The target was a metal-dependent transcriptional regulator from Clostridiaceae.

Target sequence: MHNIVDSSENYLEAIYRIKLNQQCVRSIDVANFLDLSKASVSRAMKKLKDSKLIDINNDAFIELTEEGKKIATSIYEKHMFLRQFFIKIGVDEAVADKDACKVEHVISEESFEKMKKYFNP

Starting minibinder sequence: SSIELLFKKMEIYLTEKDIKKLEKKYSKKELEKEYKKFAKKYGEENGFNVFIAAVVEKAGILNQ

Computed backbone of the complex, before any changes:
């Protein structure tokens, strides 16, 4: 496994973001959103279902479980904060977004909460 | 005012440019109304997180 970033969190975040704009989410929607193959996404959805982070109904619609949603919303909050943080210290917007995507999966909750307090006292 | 407090919280997550994009689509009163709906449903902290995510996505702020 060469993954430096937790791909489960990327999928959960994607499902959450798609759900904000659509009532129904299928694996093809996730594949298009992430620009990944349908085969790769199908394997990931099975893993997330087995981990009880998503449910897939009889119509193949994907729903976040309560735990899956908790993870997805937490990651998206970190993304938005970290992006803003990088931009404010002078990082280019595109670089800031890319770096936020990397850091949001690896930063501890303690570090993130303390950064929020320090940066916005 | 409650609108001023909402905008201070938004500035934690969004640039001035991002907020201007939101205001092109939503008045300040509309944003406050949407926030209050989510805050009533989910509590202040969780409600804000759902609110900000929803308006950011609908405005296309993070979609390059």
């Amino acid at each position: 496994m060469h993954n430096i970033v937790d791909s489960s969190e990327n999928y959960l975040e994607a499902i959450y973001r798609i759900k904000l704009n659509q009532q129904c989410v299928r694996s093809i929607d996730v594949a298009n959103f992430l620009d990944l193959s349908k085969a790769s996404v199908s394997r990931a959805m099975k893993k997330l279902k087995d981990s009880k982070l998503i449910d897939i109904n009889n119509d193949a619609f994907i729903e976040l479980t309560e735990e899956g949603k908790k993870i997805a919303t937490s990651i998206y909050e970190k993304h938005m904060f970290l992006r803003q943080f990088f931009i404010k210290i002078g990082v280019d917007e595109a670089v800031a977004d890319k770096d936020a995507c990397k850091v949001e999966h690896v930063i501890s909750e303690e570090s993130f909460e303390k950064m929020k307090k320090y940066f916005n006292p | 005012s409650s609108i001023e407090l909402l905008f201070k919280k938004m500035e934690i997550y969004l640039t001035e440019k991002d907020i201007k994009k939101l205001e092109k689509k939503y008045s300040k009163k509309e944003l406050e109304k949407e926030y209050k709906k989510f805050a009533k449903k989910y509590g202040e902290e969780n409600g804000f997180n759902v609110f900000i995510a929803a308006v950011v996505e609908k405005a296309g702020i993070l979609n390059q």

All structures and changes in binding described here came from computation, and none was measured.

The first step changed Leu14 to Asn in the starting design, which served as the template. This binder loop residue had made a backbone hydrogen bond to the target's Gln84. Weaker binding was computed for the substitution, and the variant could not be placed reliably on the target. Since Asn offers the same backbone groups, the loop may have depended on the leucine side chain for its shape.

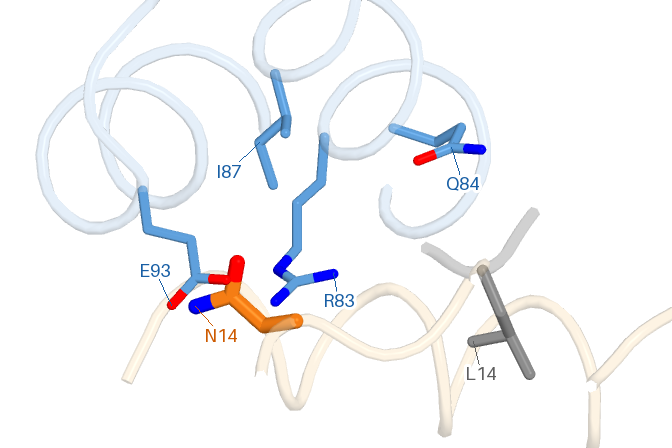
Leu14 to Asn overlaid on the template's pose near Arg83, Gln84, Ile87 and Glu93, with the old side chain in gray, the new one in orange and target residues in blue. Only one of the repeated predictions is pictured each time, with dashes for its possible hydrogen bonds; the text follows the consensus of the predictions, so the two can differ.

Next, Ile12 to Gln altered a residue of the binder's first helix that had rested against the target's Phe81 and Asn120. The variant showed reduced binding in the prediction. Its position on the target was uncertain, but a polar amide was probably a poorer partner for the phenylalanine ring than a branched hydrocarbon.

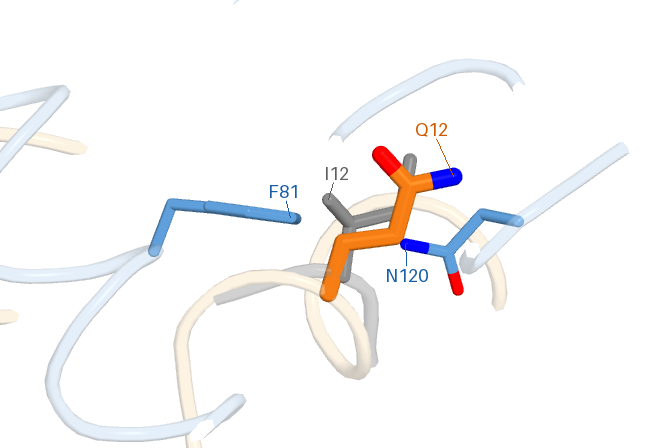
Ile12 to Gln overlaid on the template's pose, with target residues Phe81 and Asn120.

Gln64 to Met changed the binder's last residue, which had formed no lasting contact with the target. The prediction suggested that this might render the binder far more potent at binding, and the variant became the template. Met64 lay against the target's Phe33, and the binder's Thr15 settled against Gln84. Meanwhile, binder residues Leu14 and Thr15 lost their backbone hydrogen bonds to Gln84, and Ile12 left the target's Phe81. Methionine suits an aromatic neighbour, but with so much shifting elsewhere, that contact alone did not clearly explain the gain.

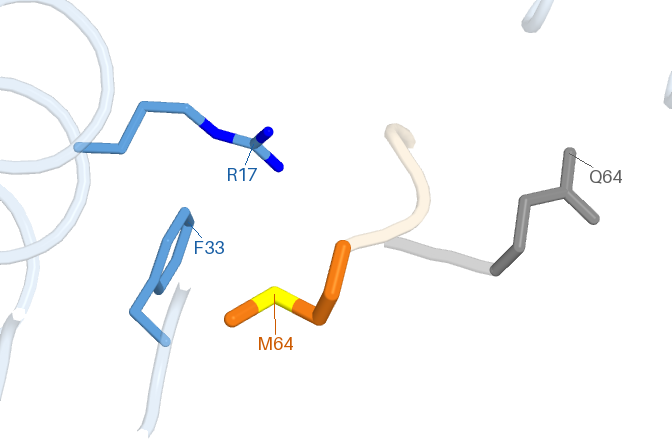
Gln64 to Met, with the earlier binder overlaid on the new pose near target residues Arg17 and Phe33.

Tyr13 to Phe removed the hydroxyl from a first-helix residue that had hydrogen-bonded to the target's Glu77 and lain against Glu77, Met80 and Phe81. It was predicted to reduce affinity greatly relative to the template. The ring kept the same neighbours, and the binder's Ile12 regained Phe81, but the hydrogen bond was gone. The hydroxyl's pairing with the carboxylate therefore appeared to matter beyond what the ring supplied.

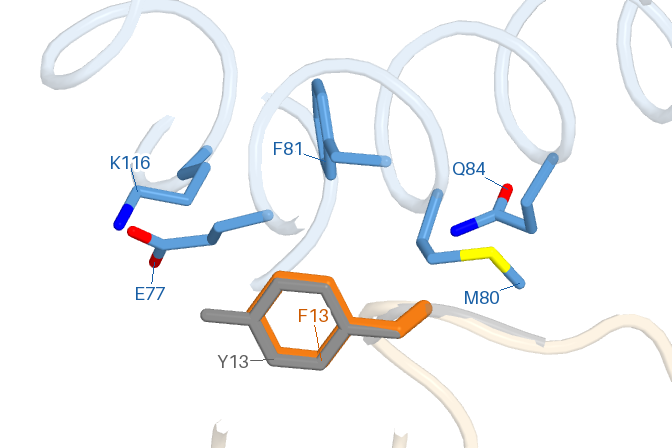
Tyr13 to Phe, with target residues Glu77, Met80, Phe81, Gln84 and Lys116.

In the binder's fourth helix, Lys58 to Leu replaced a residue that had only grazed the target's Leu20 and Asn21. The calculation gave much weaker binding, with no dependable arrangement of the complex. Such light contacts did not account for the loss, although a partly exposed site may have suited a flexible, charged side chain.

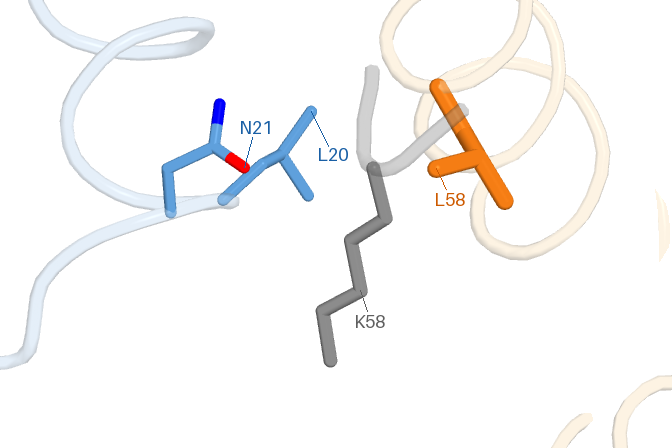
Lys58 to Leu overlaid on the template's pose, with target residues Leu20 and Asn21.

The following step, Lys17 to Val, concerned a residue in the binder's second helix that had formed a salt bridge with the target's Glu93. The modelled variant showed greatly reduced binding. Val17 made no persistent contact, and the return of the binder's Ile12 to the target's Phe81 did not compensate. Short and uncharged, valine could not replace the salt bridge, which was the likely cause.

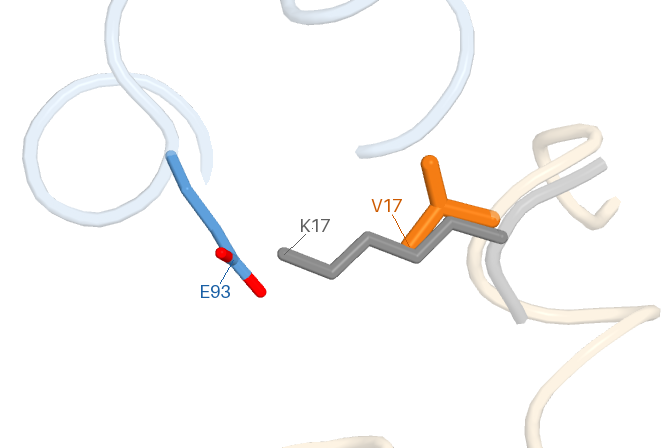
Lys17 to Val, with target residue Glu93.

Ile61 to Glu placed an acid in the binder's terminal loop, where isoleucine had only brushed the target's Arg83. By the prediction, it could render the binder far less potent at binding than the template. No trustworthy placement emerged, despite the prospect of pairing with the arginine. The isoleucine may have supported the binder's own fold, since its slight target contact explained little.

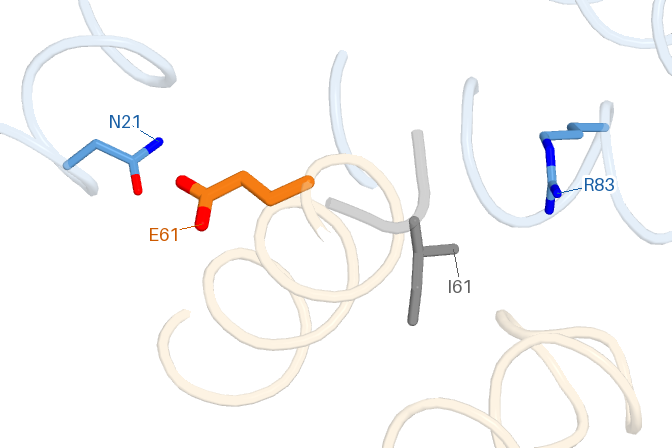
Ile61 to Glu overlaid on the template's pose, with target residues Asn21 and Arg83.

At the adjacent position, Leu62 to Asp replaced a side chain that had nestled against the target's Tyr76, His79 and Arg83. The substitution was predicted to reduce affinity sharply, and the variant's binding geometry remained unresolved. Aspartate would cover less of this partly aromatic surface and be costly to strip of water, which probably outweighed any attraction to the arginine.

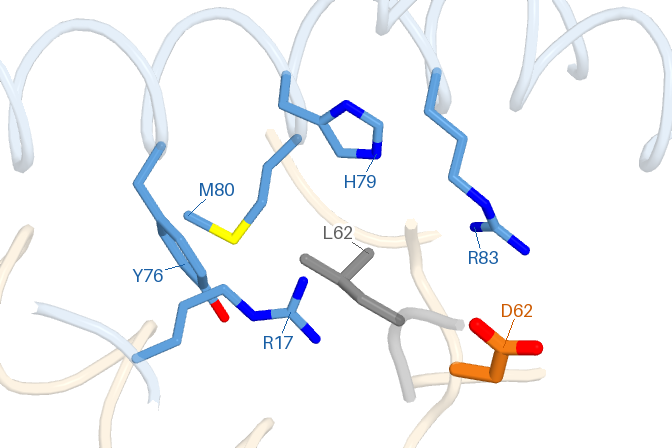
Leu62 to Asp, with target residues Arg17, Tyr76, His79, Met80 and Arg83.

Glu57 to Asp shortened a side chain in the binder's fourth helix. The glutamate had lain against the target's Arg17, Leu20 and Tyr76, forming a salt bridge with the arginine and a hydrogen bond with the tyrosine. Far weaker binding was computed, and the model did not settle on a convincing complex. Because the charge was retained, the site seemed also to require glutamate's reach, although aspartate's lower helix propensity could have contributed.

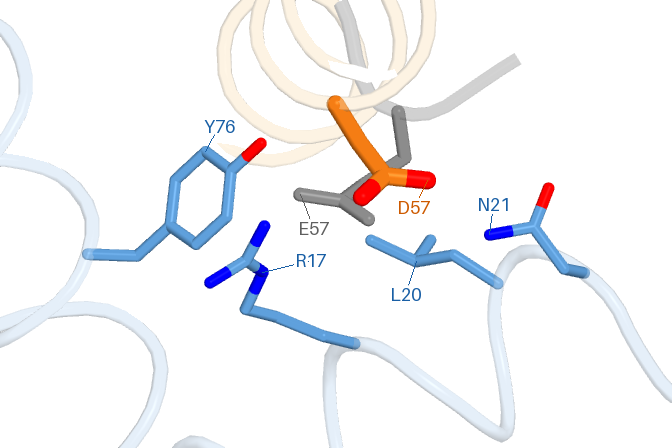
Glu57 to Asp overlaid on the template's pose, with target residues Arg17, Leu20, Asn21 and Tyr76.

Lys17 to Tyr returned to the binder residue that paired with the target's Glu93. This variant showed a steep fall in predicted binding and could not be positioned with any certainty. Tyrosine is longer than valine and can donate a hydrogen bond, yet both fared badly, pointing to the positive charge as the missing property.

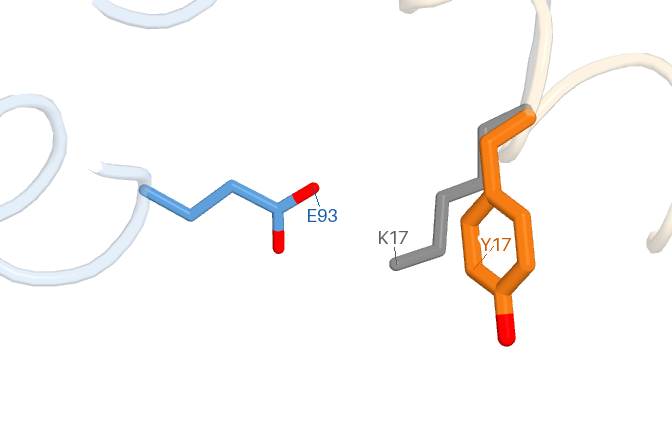
Lys17 to Tyr overlaid on the template's pose, with target residue Glu93.

Ala53 to Thr enlarged a residue of the binder's fourth helix that had sat against the target's Tyr16 and Tyr76. The prediction indicated that it might render the binder more potent at binding, and it was carried into the template. Thr53 kept both neighbours and added a hydrogen bond to Tyr16. The binder's Val56 met the target's Tyr76, Glu57 gained a backbone hydrogen bond to it, and Ile12 regained Phe81, while Leu62 lost Tyr76 and His79. Threonine probably suited the site by supplying a hydroxyl with little extra bulk.

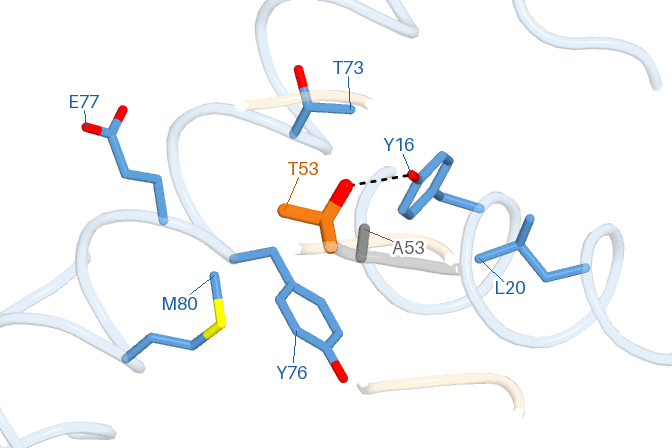
Ala53 to Thr, with target residues Tyr16, Leu20, Thr73, Tyr76, Glu77 and Met80.

A helical turn further along, Val56 to Trp replaced a binder residue in contact with the target's Tyr76 and Met80. It was predicted to reduce affinity substantially. Trp56 touched Met80 and Arg83 but not Tyr76. The binder also lost the backbone hydrogen bond from Glu57 to Tyr76, along with the contacts that Lys58 had by then made with the target's Leu20 and Met64 with Tyr76. The large indole likely pushed this part of the binder out of its close fit.

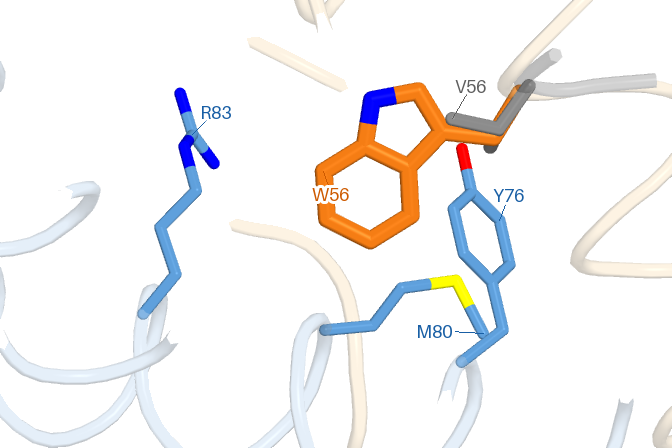
Val56 to Trp, with target residues Tyr76, Met80 and Arg83.

Earlier in the same helix, Asn49 to Thr changed a residue that had made only glancing contact with the target's Glu77. Tighter binding was computed, and the variant became the template. Thr49 fitted against the target's Thr73 and Glu77, with no changes in contact elsewhere. Its compact, branched side chain probably matched this surface better than the amide had.

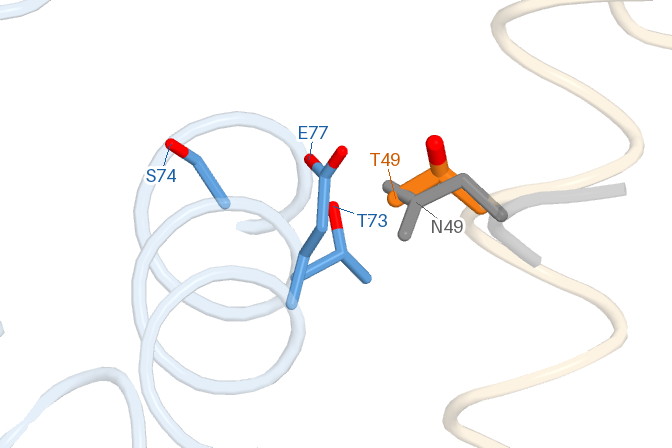
Asn49 to Thr, with target residues Thr73, Ser74 and Glu77.

Leu14 to Phe revisited the binder loop residue, which now only skimmed the target's Met80 and Gln84. The variant showed markedly reduced binding in the model. Phe14 lay against Met80, and the binder's Asp18 was no longer near the like-charged Glu93 of the target. Both changes looked benign and left the loss unexplained. Together with the Asn variant, the result suggested that the loop preferred leucine's particular shape.

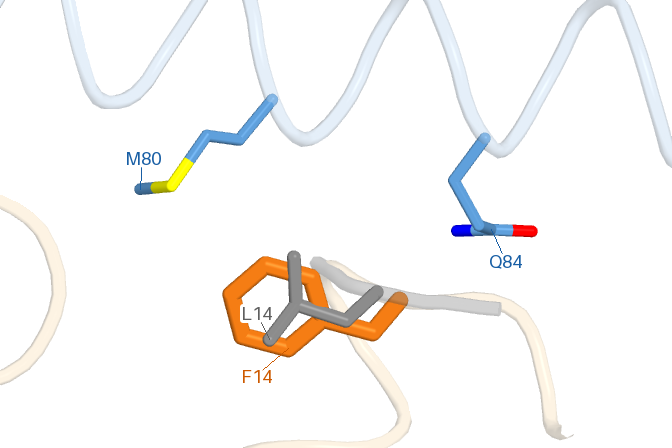
Leu14 to Phe, with target residues Met80 and Gln84.

Met64 to Gln restored the binder's original terminal residue, at a stage when methionine rested on the target's Tyr76 and His79. The prediction suggested that the binder might remain about equally potent at binding, and the template kept Met64. Gln64 found no stable partner, and the binder's Asp18 again lost its proximity to the target's Glu93. The earlier benefit of methionine thus seemed to depend on context, perhaps because the new threonines now secured the fourth helix.

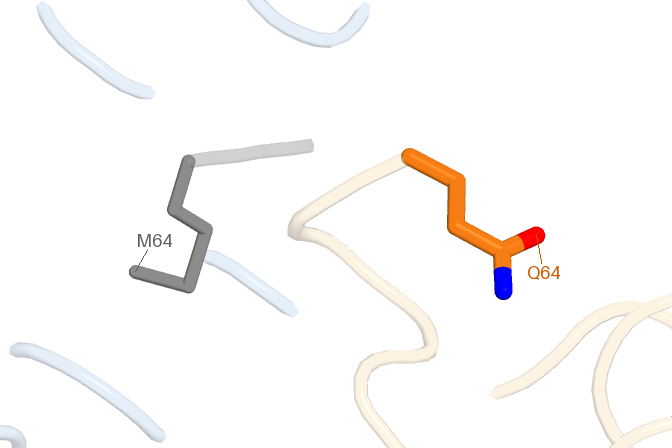
Met64 to Gln, with the earlier binder overlaid on the new pose and no target residue near enough to be drawn.

Met64 to His put an imidazole in place of that same side chain beside the target's Tyr76 and His79. It was predicted roughly to preserve affinity, so the template was unchanged. His64 retained those neighbours, reached the target's Cys101, and made a hydrogen bond to Glu13 and a backbone hydrogen bond to Arg17. The binder's Thr49 also hydrogen-bonded to the target's Glu77. The added contacts brought no clear predicted gain, consistent with a mobile terminus that now contributed little.

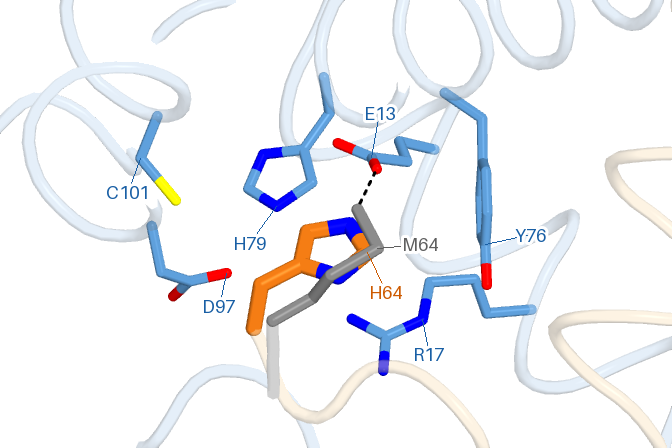
Met64 to His, with target residues Glu13, Arg17, Tyr76, His79, Asp97 and Cys101.

Glu57 to Phe exchanged the binder's acid for an aromatic ring. Glutamate had contacted the target's Arg17, Leu20 and Tyr76, with a salt bridge to Arg17 and both side-chain and backbone hydrogen bonds to Tyr76. Much weaker binding was computed, and no credible complex was obtained. A phenyl ring cannot reproduce the carboxylate's bonds, so this result and the Asp variant together implied a need for both charge and length.

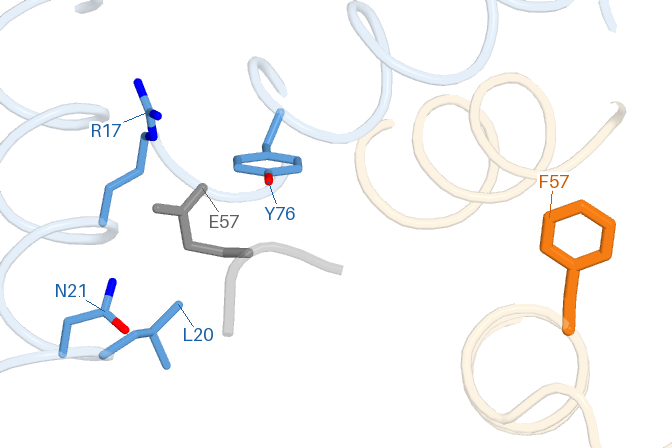
Glu57 to Phe overlaid on the template's pose, with target residues Arg17, Leu20, Asn21 and Tyr76.

The best design overall combined Gln64 to Met, Ala53 to Thr and Asn49 to Thr. It was predicted to bind far better than the starting design, and its interface was modelled with confidence.

Final sequence: SSIELLFKKMEIYLTEKDIKKLEKKYSKKELEKEYKKFAKKYGEENGFTVFITAVVEKAGILNM

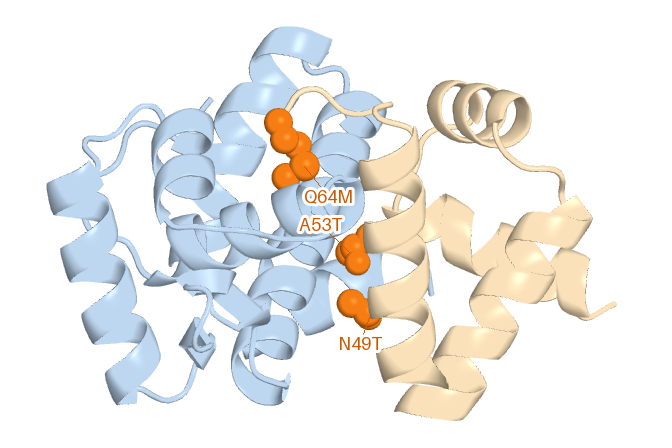
The final complex, with the target in pale blue, the binder in pale orange and the side chains that differ from the start as orange spheres.

Taken together, the predictions favored a binder whose fourth helix fitted closely against the target's Tyr16, Tyr76 and Met80. On that helix they preferred threonine at 49, beside the target's Thr73 and Glu77, threonine at 53 to hydrogen-bond with Tyr16, and a compact valine at 56. Glutamate at 57 linked the target's Arg17 and Tyr76. Elsewhere they favored the binder's Tyr13, with its hydroxyl available to the target's Glu77, a hydrophobic Ile12 against Phe81, and a positive Lys17 opposite Glu93. Leu14, Lys58, Ile61 and Leu62 were best retained in the binder, although contacts did not fully explain why, whereas position 64 ultimately accepted Met, Gln or His.

The predictions disfavored large aromatic rings at binder positions 14, 17, 56 and 57, acids at 61 and 62, polar amides at 12 and 14, and the loss or shortening of side chains that formed salt bridges. Small side chains that filled a gap or added a hydrogen bond fared better than bulky ones, and extra contacts alone did not ensure tighter predicted binding.